The target is a bacterial 4-fold beta flower domain-containing protein.

Target sequence: MKNRVAILIVSALLTAAVQMGRAADLQPLFDKECQLVGWIEPMAHIFNTDMKWVAYISAGHAWSAESGGWLGPVPGLICLDKTGRVVAWNPKEKVAGTSARPATPSRAARVSRPARPSRPANPSRPARPSRPARGWSDLSFWGWLSQ

Starting minibinder sequence: SIFEKNPRSVKKFLFALLDKYLKDFDDEDKEEIFKIIFELSKNSDQLLFFVQQMLKILEKLSGNKEIKYSIKYDPENNKYIVKADGEKVEIYLN

This is the structural model for those sequences.
Amino acid sequence: MKNRVAILIVSALLTAAVQMGRAADLQPLFDKECQLVGWIEPMAHIFNTDMKWVAYISAGHAWSAESGGWLGPVPGLICLDKTGRVVAWNPKEKVAGTSARPATPSRAARVSRPARPSRPANPSRPARPSRPARGWSDLSFWGWLSQ
Amino acid sequence: SIFEKNPRSVKKFLFALLDKYLKDFDDEDKEEIFKIIFELSKNSDQLLFFVQQMLKILEKLSGNKEIKYSIKYDPENNKYIVKADGEKVEIYLN
């Protein structure tokens, strides 16, 4: 490969590949309009489409990486707002959310950022999304992160 | 399978974008970039990730921070749909 621009592209792709390998199992997050909004490392981290770290997952809840504020529950690969409505989801899991308003998590649940997890197994092919139990959040993914 | 449909369509998509945004690329360089993306991608989610990263890289390198693209999931057909500046590719999940 002789083209300097091609070398830069390859170097950037290899840098992204290191992040993908270290994240173990980054999976895409889609909003209610089925638009890609970010990437989730299950039980660990949430990234936006620029691969900026925007939230972490502790005790089954998302917390802002910037403020440490509570964002809502994260059952599996589903991001919920504080009322249990779906903000973002992944095709490998049914879009169900919670059937009841989630309780505010304890301060202990906000504990220090987790270590980057080992790679989990990919789940089987998901069913098509259904209407979530408490409906879709009025918050955009960005609005959810900015709470 | 994803290996029969996704490689040809993704290659065509990537070559069209490389030709549009970066001039003087020969076929060897384009083929190498495609090969790297496909070898790095172990499944459809990783392929989506590297296609999305490639769009970000092109936006930065072209000086055009307004490469308008969308990435959607199509639940009816279980595929990702990537559109960028008049080009389109579909990535089937598995």

Every structure and outcome described here was computed, and none was measured.

The first design combined E32->S in the binder's second helix with F49->R in its third. E32 had rested against the target's M1, while F49 had lain among the target's A16, M20, W39 and M51. Predicted affinity was far lower than for the starting sequence, which remained the baseline, the best design so far. S32 only grazed M1. R49 kept M20, W39 and M51 but lost A16, and the binder's I57 parted from the target's I9. A charged group among such nonpolar neighbors was probably costly, although the paired substitutions could not be judged separately.

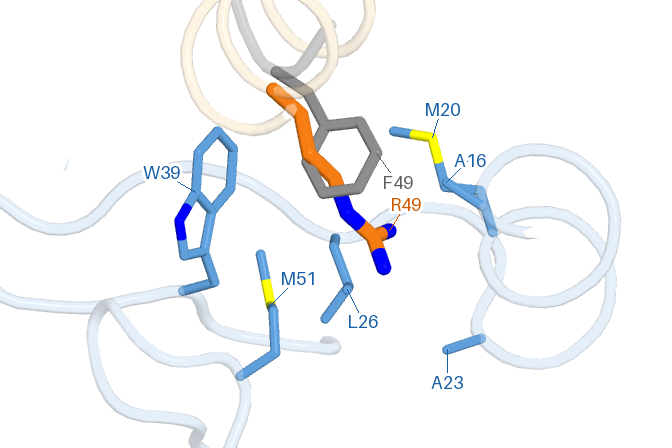
F49->R beside target A16, M20, W39 and M51, with the old side chain gray, the new one orange and target residues blue. Only one of the repeated predictions is pictured each time, with dashes for its possible hydrogen bonds; the text goes by what most predictions agree on, which may be fewer bonds.

K56->M, in the third helix, replaced a lysine that formed a salt bridge with the target's D50. The substitution was computed to be unfavorable. M56 found no lasting partner, and although the binder's L40 gained contact with target L13 and L14, its K72 lost target C34. Methionine has roughly the reach of lysine without the charge, so the likely cost was an ion pair given up with no local replacement.

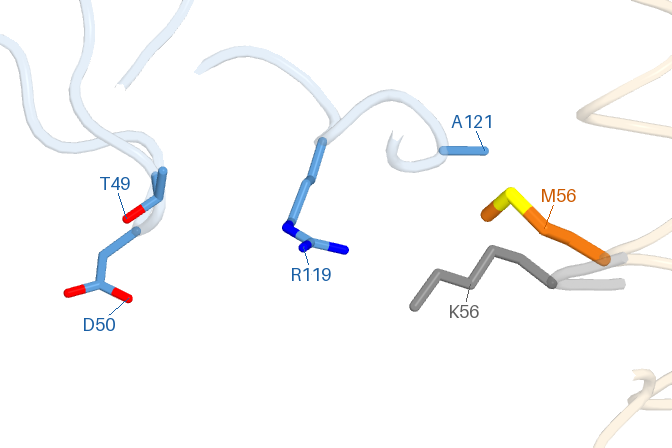
K56->M with target T49, D50, R119 and A121.

In the binder's first strand, S70->Q lengthened a side chain that only brushed the target's Q35. Predicted affinity was essentially unchanged, and the baseline stood. Glutamine made the same marginal contact, suggesting that this position lay at the rim of the interface, where either polar residue would serve.

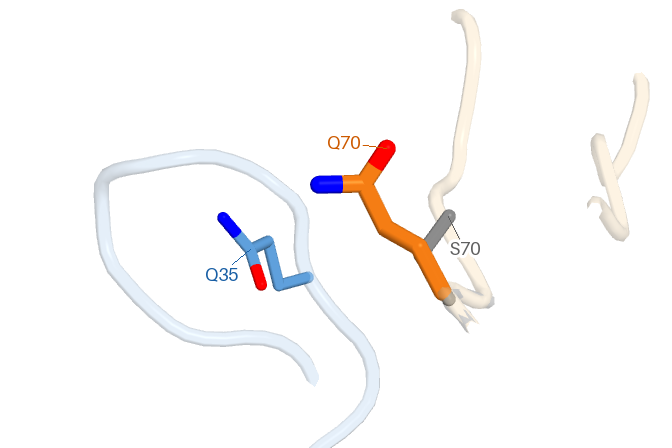
S70->Q beside target Q35.

The neighboring substitution, I71->Y, involved a residue that both lay against the target's L36 and shared a backbone hydrogen bond with it. This design was expected to be a weaker binder and was set aside. Y71 preserved both interactions, so the contacts did not explain the decline. The compact, branched isoleucine may simply have fitted beside leucine better than a long aromatic side chain.

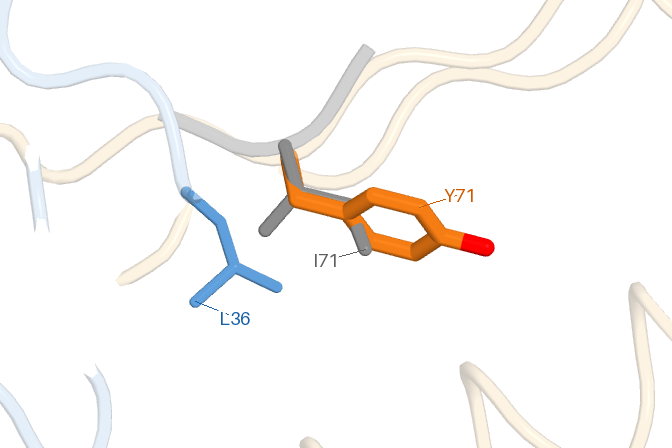
I71->Y beside target L36.

L18->F placed a ring in the binder's first helix, where leucine had made glancing contact with the target's I9. The computed effect was neutral, and leucine was retained. F18 had no persistent contact with the target, while the binder's L22 exchanged target V5 for I9. Position 18 appeared to contribute little directly.

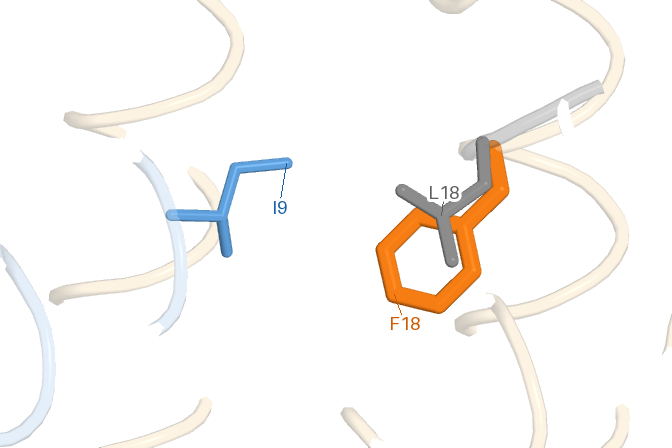
L18->F near target I9.

The next design paired L22->I with L48->N. L22, in a binder loop, had touched the target's V5, and L48, in the third helix, had rested on the target's P28 and W39. Together the substitutions were computed to be strongly unfavorable. The binder could no longer be placed on the target with confidence, so no new contacts could be assigned. Asparagine is a poor match for the nonpolar faces of proline and tryptophan, a plausible cause, though the change at position 22 may have shared the blame.

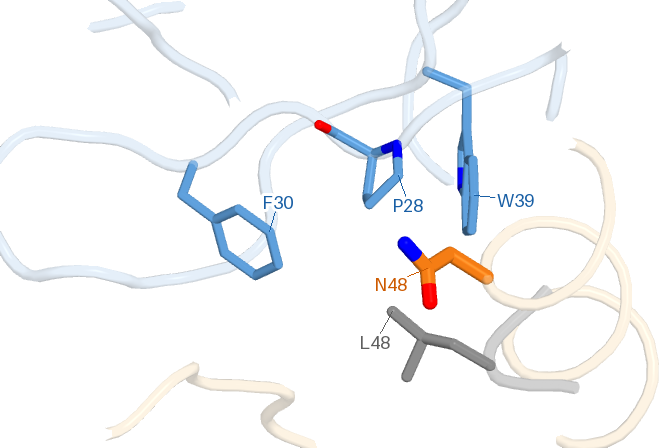
L48->N superposed on the baseline pose, with target P28, F30 and W39.

E76->K reversed the charge of a binder loop residue that had a backbone hydrogen bond with the target's R128. The variant was expected to bind about as well as the baseline and was not adopted. K76 made no sustained contact with the target. Since the hydrogen bond disappeared at no evident cost, it was probably incidental.

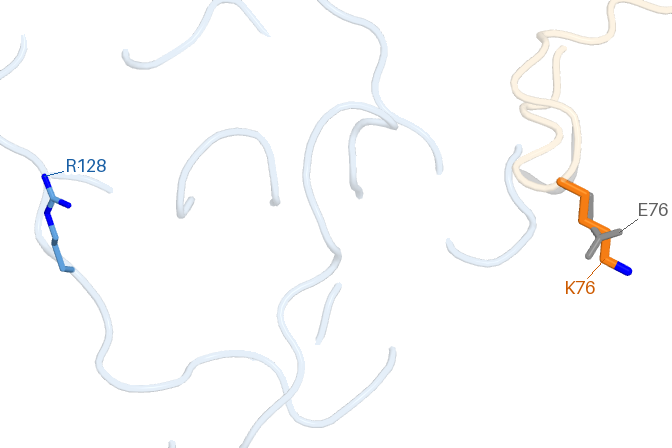
E76->K near target R128.

F49->M and E76->R were then introduced together, replacing the ring that met target A16, M20, W39 and M51 and the glutamate linked to target R128. A large drop in predicted affinity followed. M49 lost A16, and R76 had no stable partner. The binder's Q46 and I57 also lost target M20 and I9, respectively, although its L40 gained L14. Because lysine had been tolerated at position 76, suspicion fell mainly on position 49, where a flexible nonpolar chain may have been unable to fill the space as a ring did.

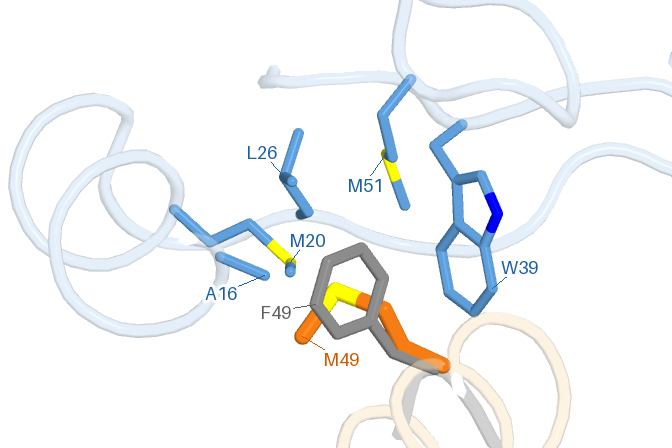
F49->M among target A16, M20, L26, W39 and M51.

K56->E put an acid in place of the lysine paired with the target's D50. Predicted affinity was lower, and the baseline kept its lysine. E56 sat close to D50, so an attraction had presumably become a repulsion. Taken with the methionine variant, this suggested that the salt bridge was useful in the starting design.

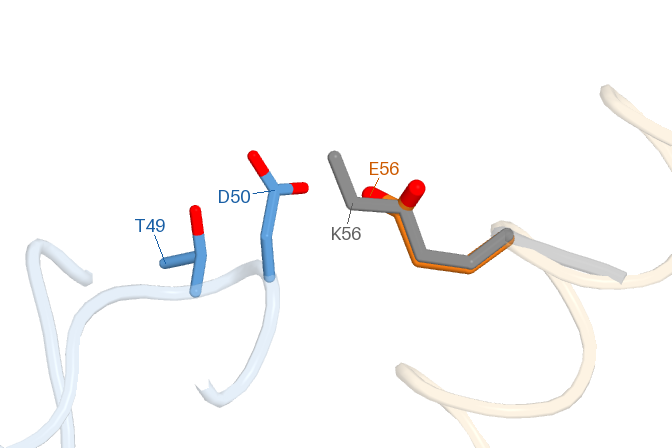
K56->E beside target T49 and D50.

F49->I, made alone, again replaced the binder's phenylalanine between target A16, M20, W39 and M51. The result was expected to be a weaker binder than the baseline. I49 still touched W39 and M51 but reached neither A16 nor M20 on the target's helix. Every replacement at this position had lost A16, which suggested that hydrophobicity was insufficient: the site seemed to need a side chain broad enough to span from that helix to W39.

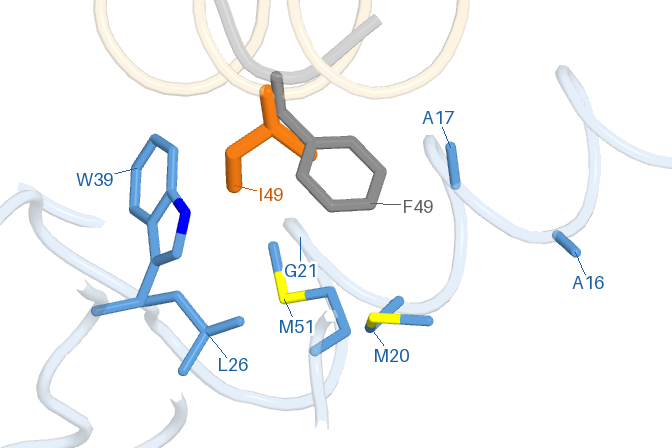
F49->I among target A16, A17, M20, L26, W39 and M51.

A broader design combined the loop substitution D24->G with F50->M, Q52->N and K56->I in the third helix. The binder's D24 had skimmed target N3, and F50 had lain against A16 and A17. Its Q52 had hydrogen-bonded to target W39 and the backbone of T49, and K56 had paired with D50. This combination was computed to be favorable and became the baseline.

G24 formed a backbone hydrogen bond with the target's N3, and M50 extended along the target's helix, touching L13 and M20 as well as A16 and A17. N52 kept only the bond to W39, while I56 rested against D50 without an ion pair. In addition, the binder's E32 gained target V10, and its I36 gained L13 and L14. Fuller coverage of the nonpolar helix may have outweighed the lost polar interactions, but no single substitution could be credited. The salt bridge at position 56 was evidently dispensable in this company.

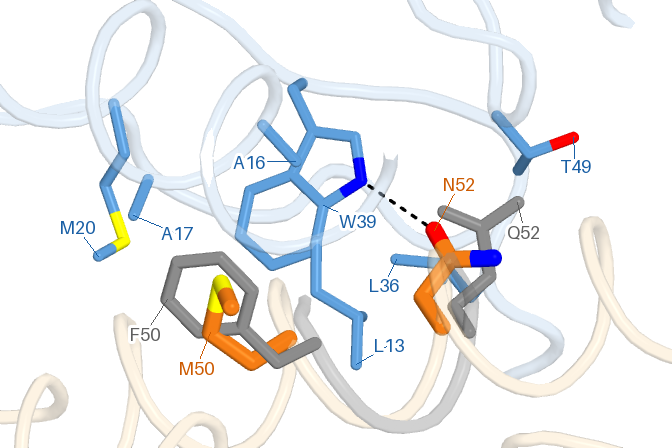
F50->M and Q52->N with target L13, A16, A17, M20, L36, W39 and T49.

Onto this baseline came D29->E and E32->F in the second helix, with Q46->Y and N52->D in the third. The original residues had touched the target's A6, V10 and M20, respectively, and N52 had hydrogen-bonded to its W39. Predicted affinity fell sharply, and the design was discarded. No reliable binding arrangement emerged. The added rings may have crowded the target's helix, or the new charge may have been poorly accommodated beside W39, but these possibilities could not be distinguished.

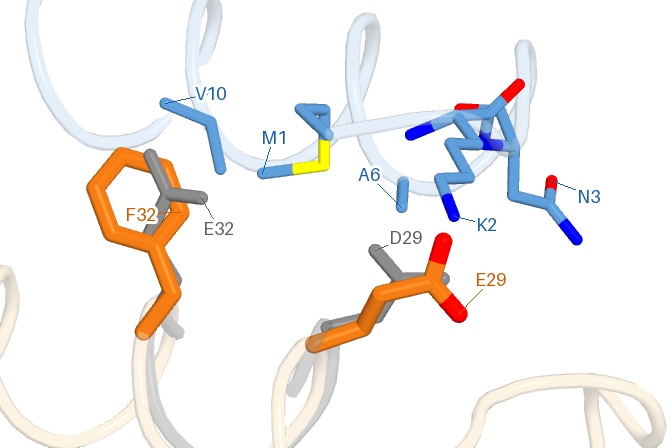
D29->E and E32->F superposed on the baseline pose, with target M1, K2, N3, A6 and V10.

L40->K altered a leucine in the binder's second helix that now made only light contact with target L14, A17 and M20. Predicted affinity was higher, and the lysine was carried forward. K40 settled against A17 and formed no salt bridge. At such an edge position, the hydrocarbon stem of lysine could plausibly cover a small nonpolar residue while its charged tip stayed in water.

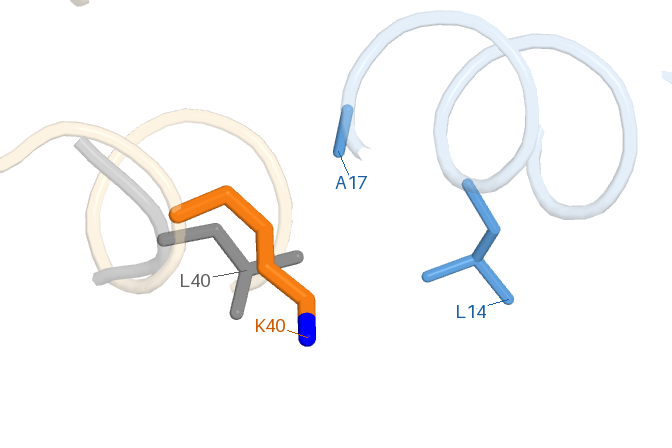
L40->K beside target L14 and A17.

The following design joined L22->I to Y80->I. The binder's L22 had contacted target V5, and Y80, in its second strand, had spanned target P28 and F30. The pair was computed to be unfavorable, leaving the baseline in place. I22 still touched V5, whereas I80 retained F30 alone. Isoleucine may have covered that surface less well than an aromatic ring, but L22->I had now appeared in two weaker designs and could not be cleared.

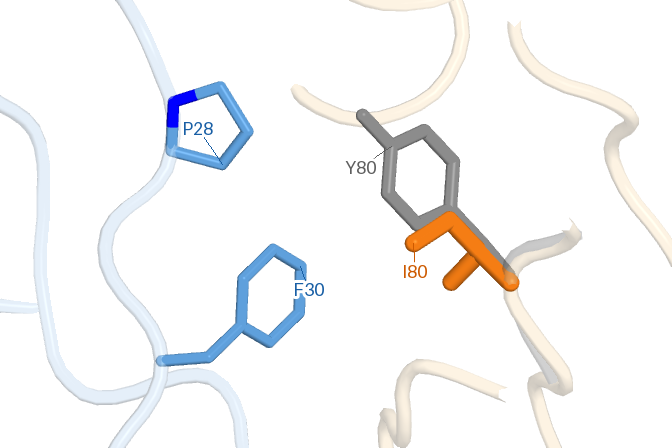
Y80->I beside target P28 and F30.

F25->P, E32->Q, K40->Q and L48->K were made together. F25, in a binder loop, had covered target N3, V5, A6 and I9; E32 had touched M1, K40 had met A17, and L48 had rested on P28 and W39. This design was expected to be a much weaker binder and was not kept.

The binder shifted on the target. Both glutamines preserved their predecessors' contacts, but P25 touched only A6, and K48 had no consistent partner. The binder's D45 lost target P28 and its salt bridge with K92, and its F49 lost a contact with target L26. As with asparagine earlier, a polar residue at position 48 accompanied a large decline, pointing to a need for nonpolar contact there, although proline may also have distorted the loop.

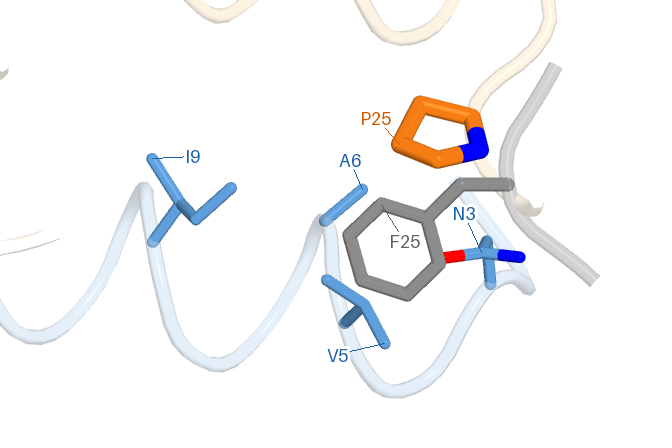
F25->P with target N3, V5, A6 and I9.

Next, F25->V was paired with S44->V. The phenylalanine had covered target N3, V5, A6 and I9, whereas S44, in the binder's third helix, had no regular contact with the target. The design was expected to be a stronger binder, and both valines entered the baseline. V25 merely brushed N3, and V44 still had no lasting partner. The binder's L22 gained target I9, while its Y80 lost P28. These contacts did not account for the gain, which may have arisen within the binder itself. They did suggest that neither the ring at position 25 nor the contact between Y80 and P28 was essential.

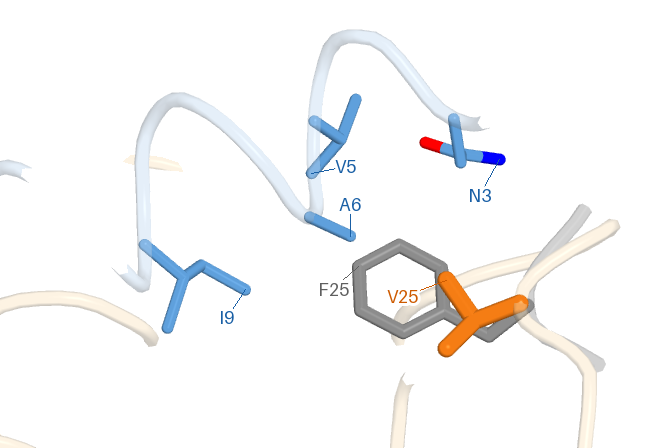
F25->V with target N3, V5, A6 and I9.

V25->L, M50->E, M54->F and Y80->F were then combined. V25 had grazed the target's N3, and Y80 had touched its F30. In the binder's third helix, M50 had lain along target L13, A17 and M20, and M54 against I9 and L13. The set was computed to be highly unfavorable and was rejected. The model offered no trustworthy placement of the binder. Glutamate facing a nonpolar helix was a likely liability, and a rigid ring at position 54 may have added crowding, though neither was examined alone.

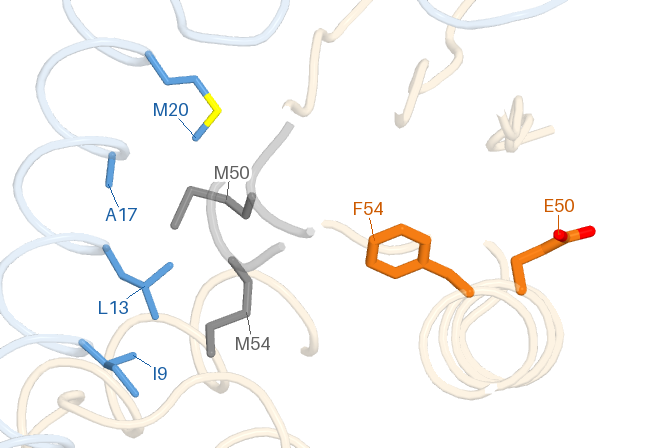
M50->E and M54->F superposed on the baseline pose, with target I9, L13, A17 and M20.

The best design overall was therefore the baseline carrying D24->G, F25->V, L40->K, S44->V, F50->M, Q52->N and K56->I. Its interface was modelled with confidence, and its predicted affinity was far higher than that of the starting design.

Final sequence: SIFEKNPRSVKKFLFALLDKYLKGVDDEDKEEIFKIIFEKSKNVDQLLFMVNQMLIILEKLSGNKEIKYSIKYDPENNKYIVKADGEKVEIYLN

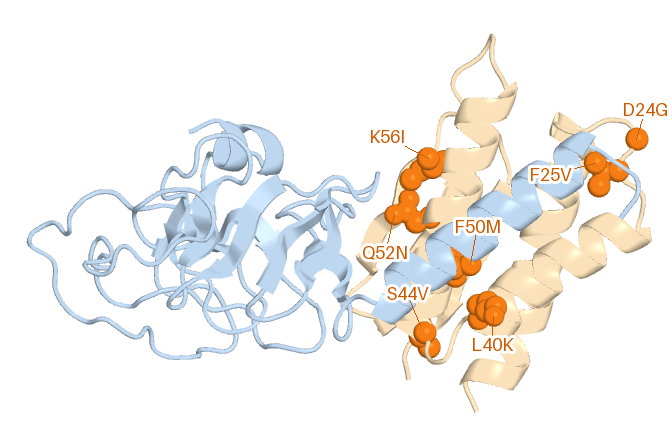
The final complex, with the target pale blue, the binder pale orange and side chains that differ from the start shown as orange spheres.

The predictions favored a binder that covered the target's helix from V5 to M20 with largely aliphatic side chains, supplied here by L22, I33, I36, I37, M50, M54, I57 and L61. They favored phenylalanine at binder position 49, bridging that helix to target W39 and M51, and leucine at position 48 against P28 and W39. Farther along, the binder's I71 and Y73 made backbone hydrogen bonds with target L36 and C34, with isoleucine preferred to tyrosine at position 71. The rings of Y73 and Y80 met target F30, and Y73 also reached W89 and P91. Around these nonpolar contacts, the best design placed a neutral amide at position 52 by target W39, D45 opposite target K92, a backbone hydrogen bond from G24 to target N3, and lysine at position 40 over target A17.

The predictions argued against smaller or nonaromatic residues at binder position 49 and an acid at position 56 beside the target's D50. With less certainty, since those substitutions came in groups, they also discouraged polar or charged residues at positions 48 and 50. Positions 18, 70 and 76 tolerated the single substitutions tried but offered no computed gain.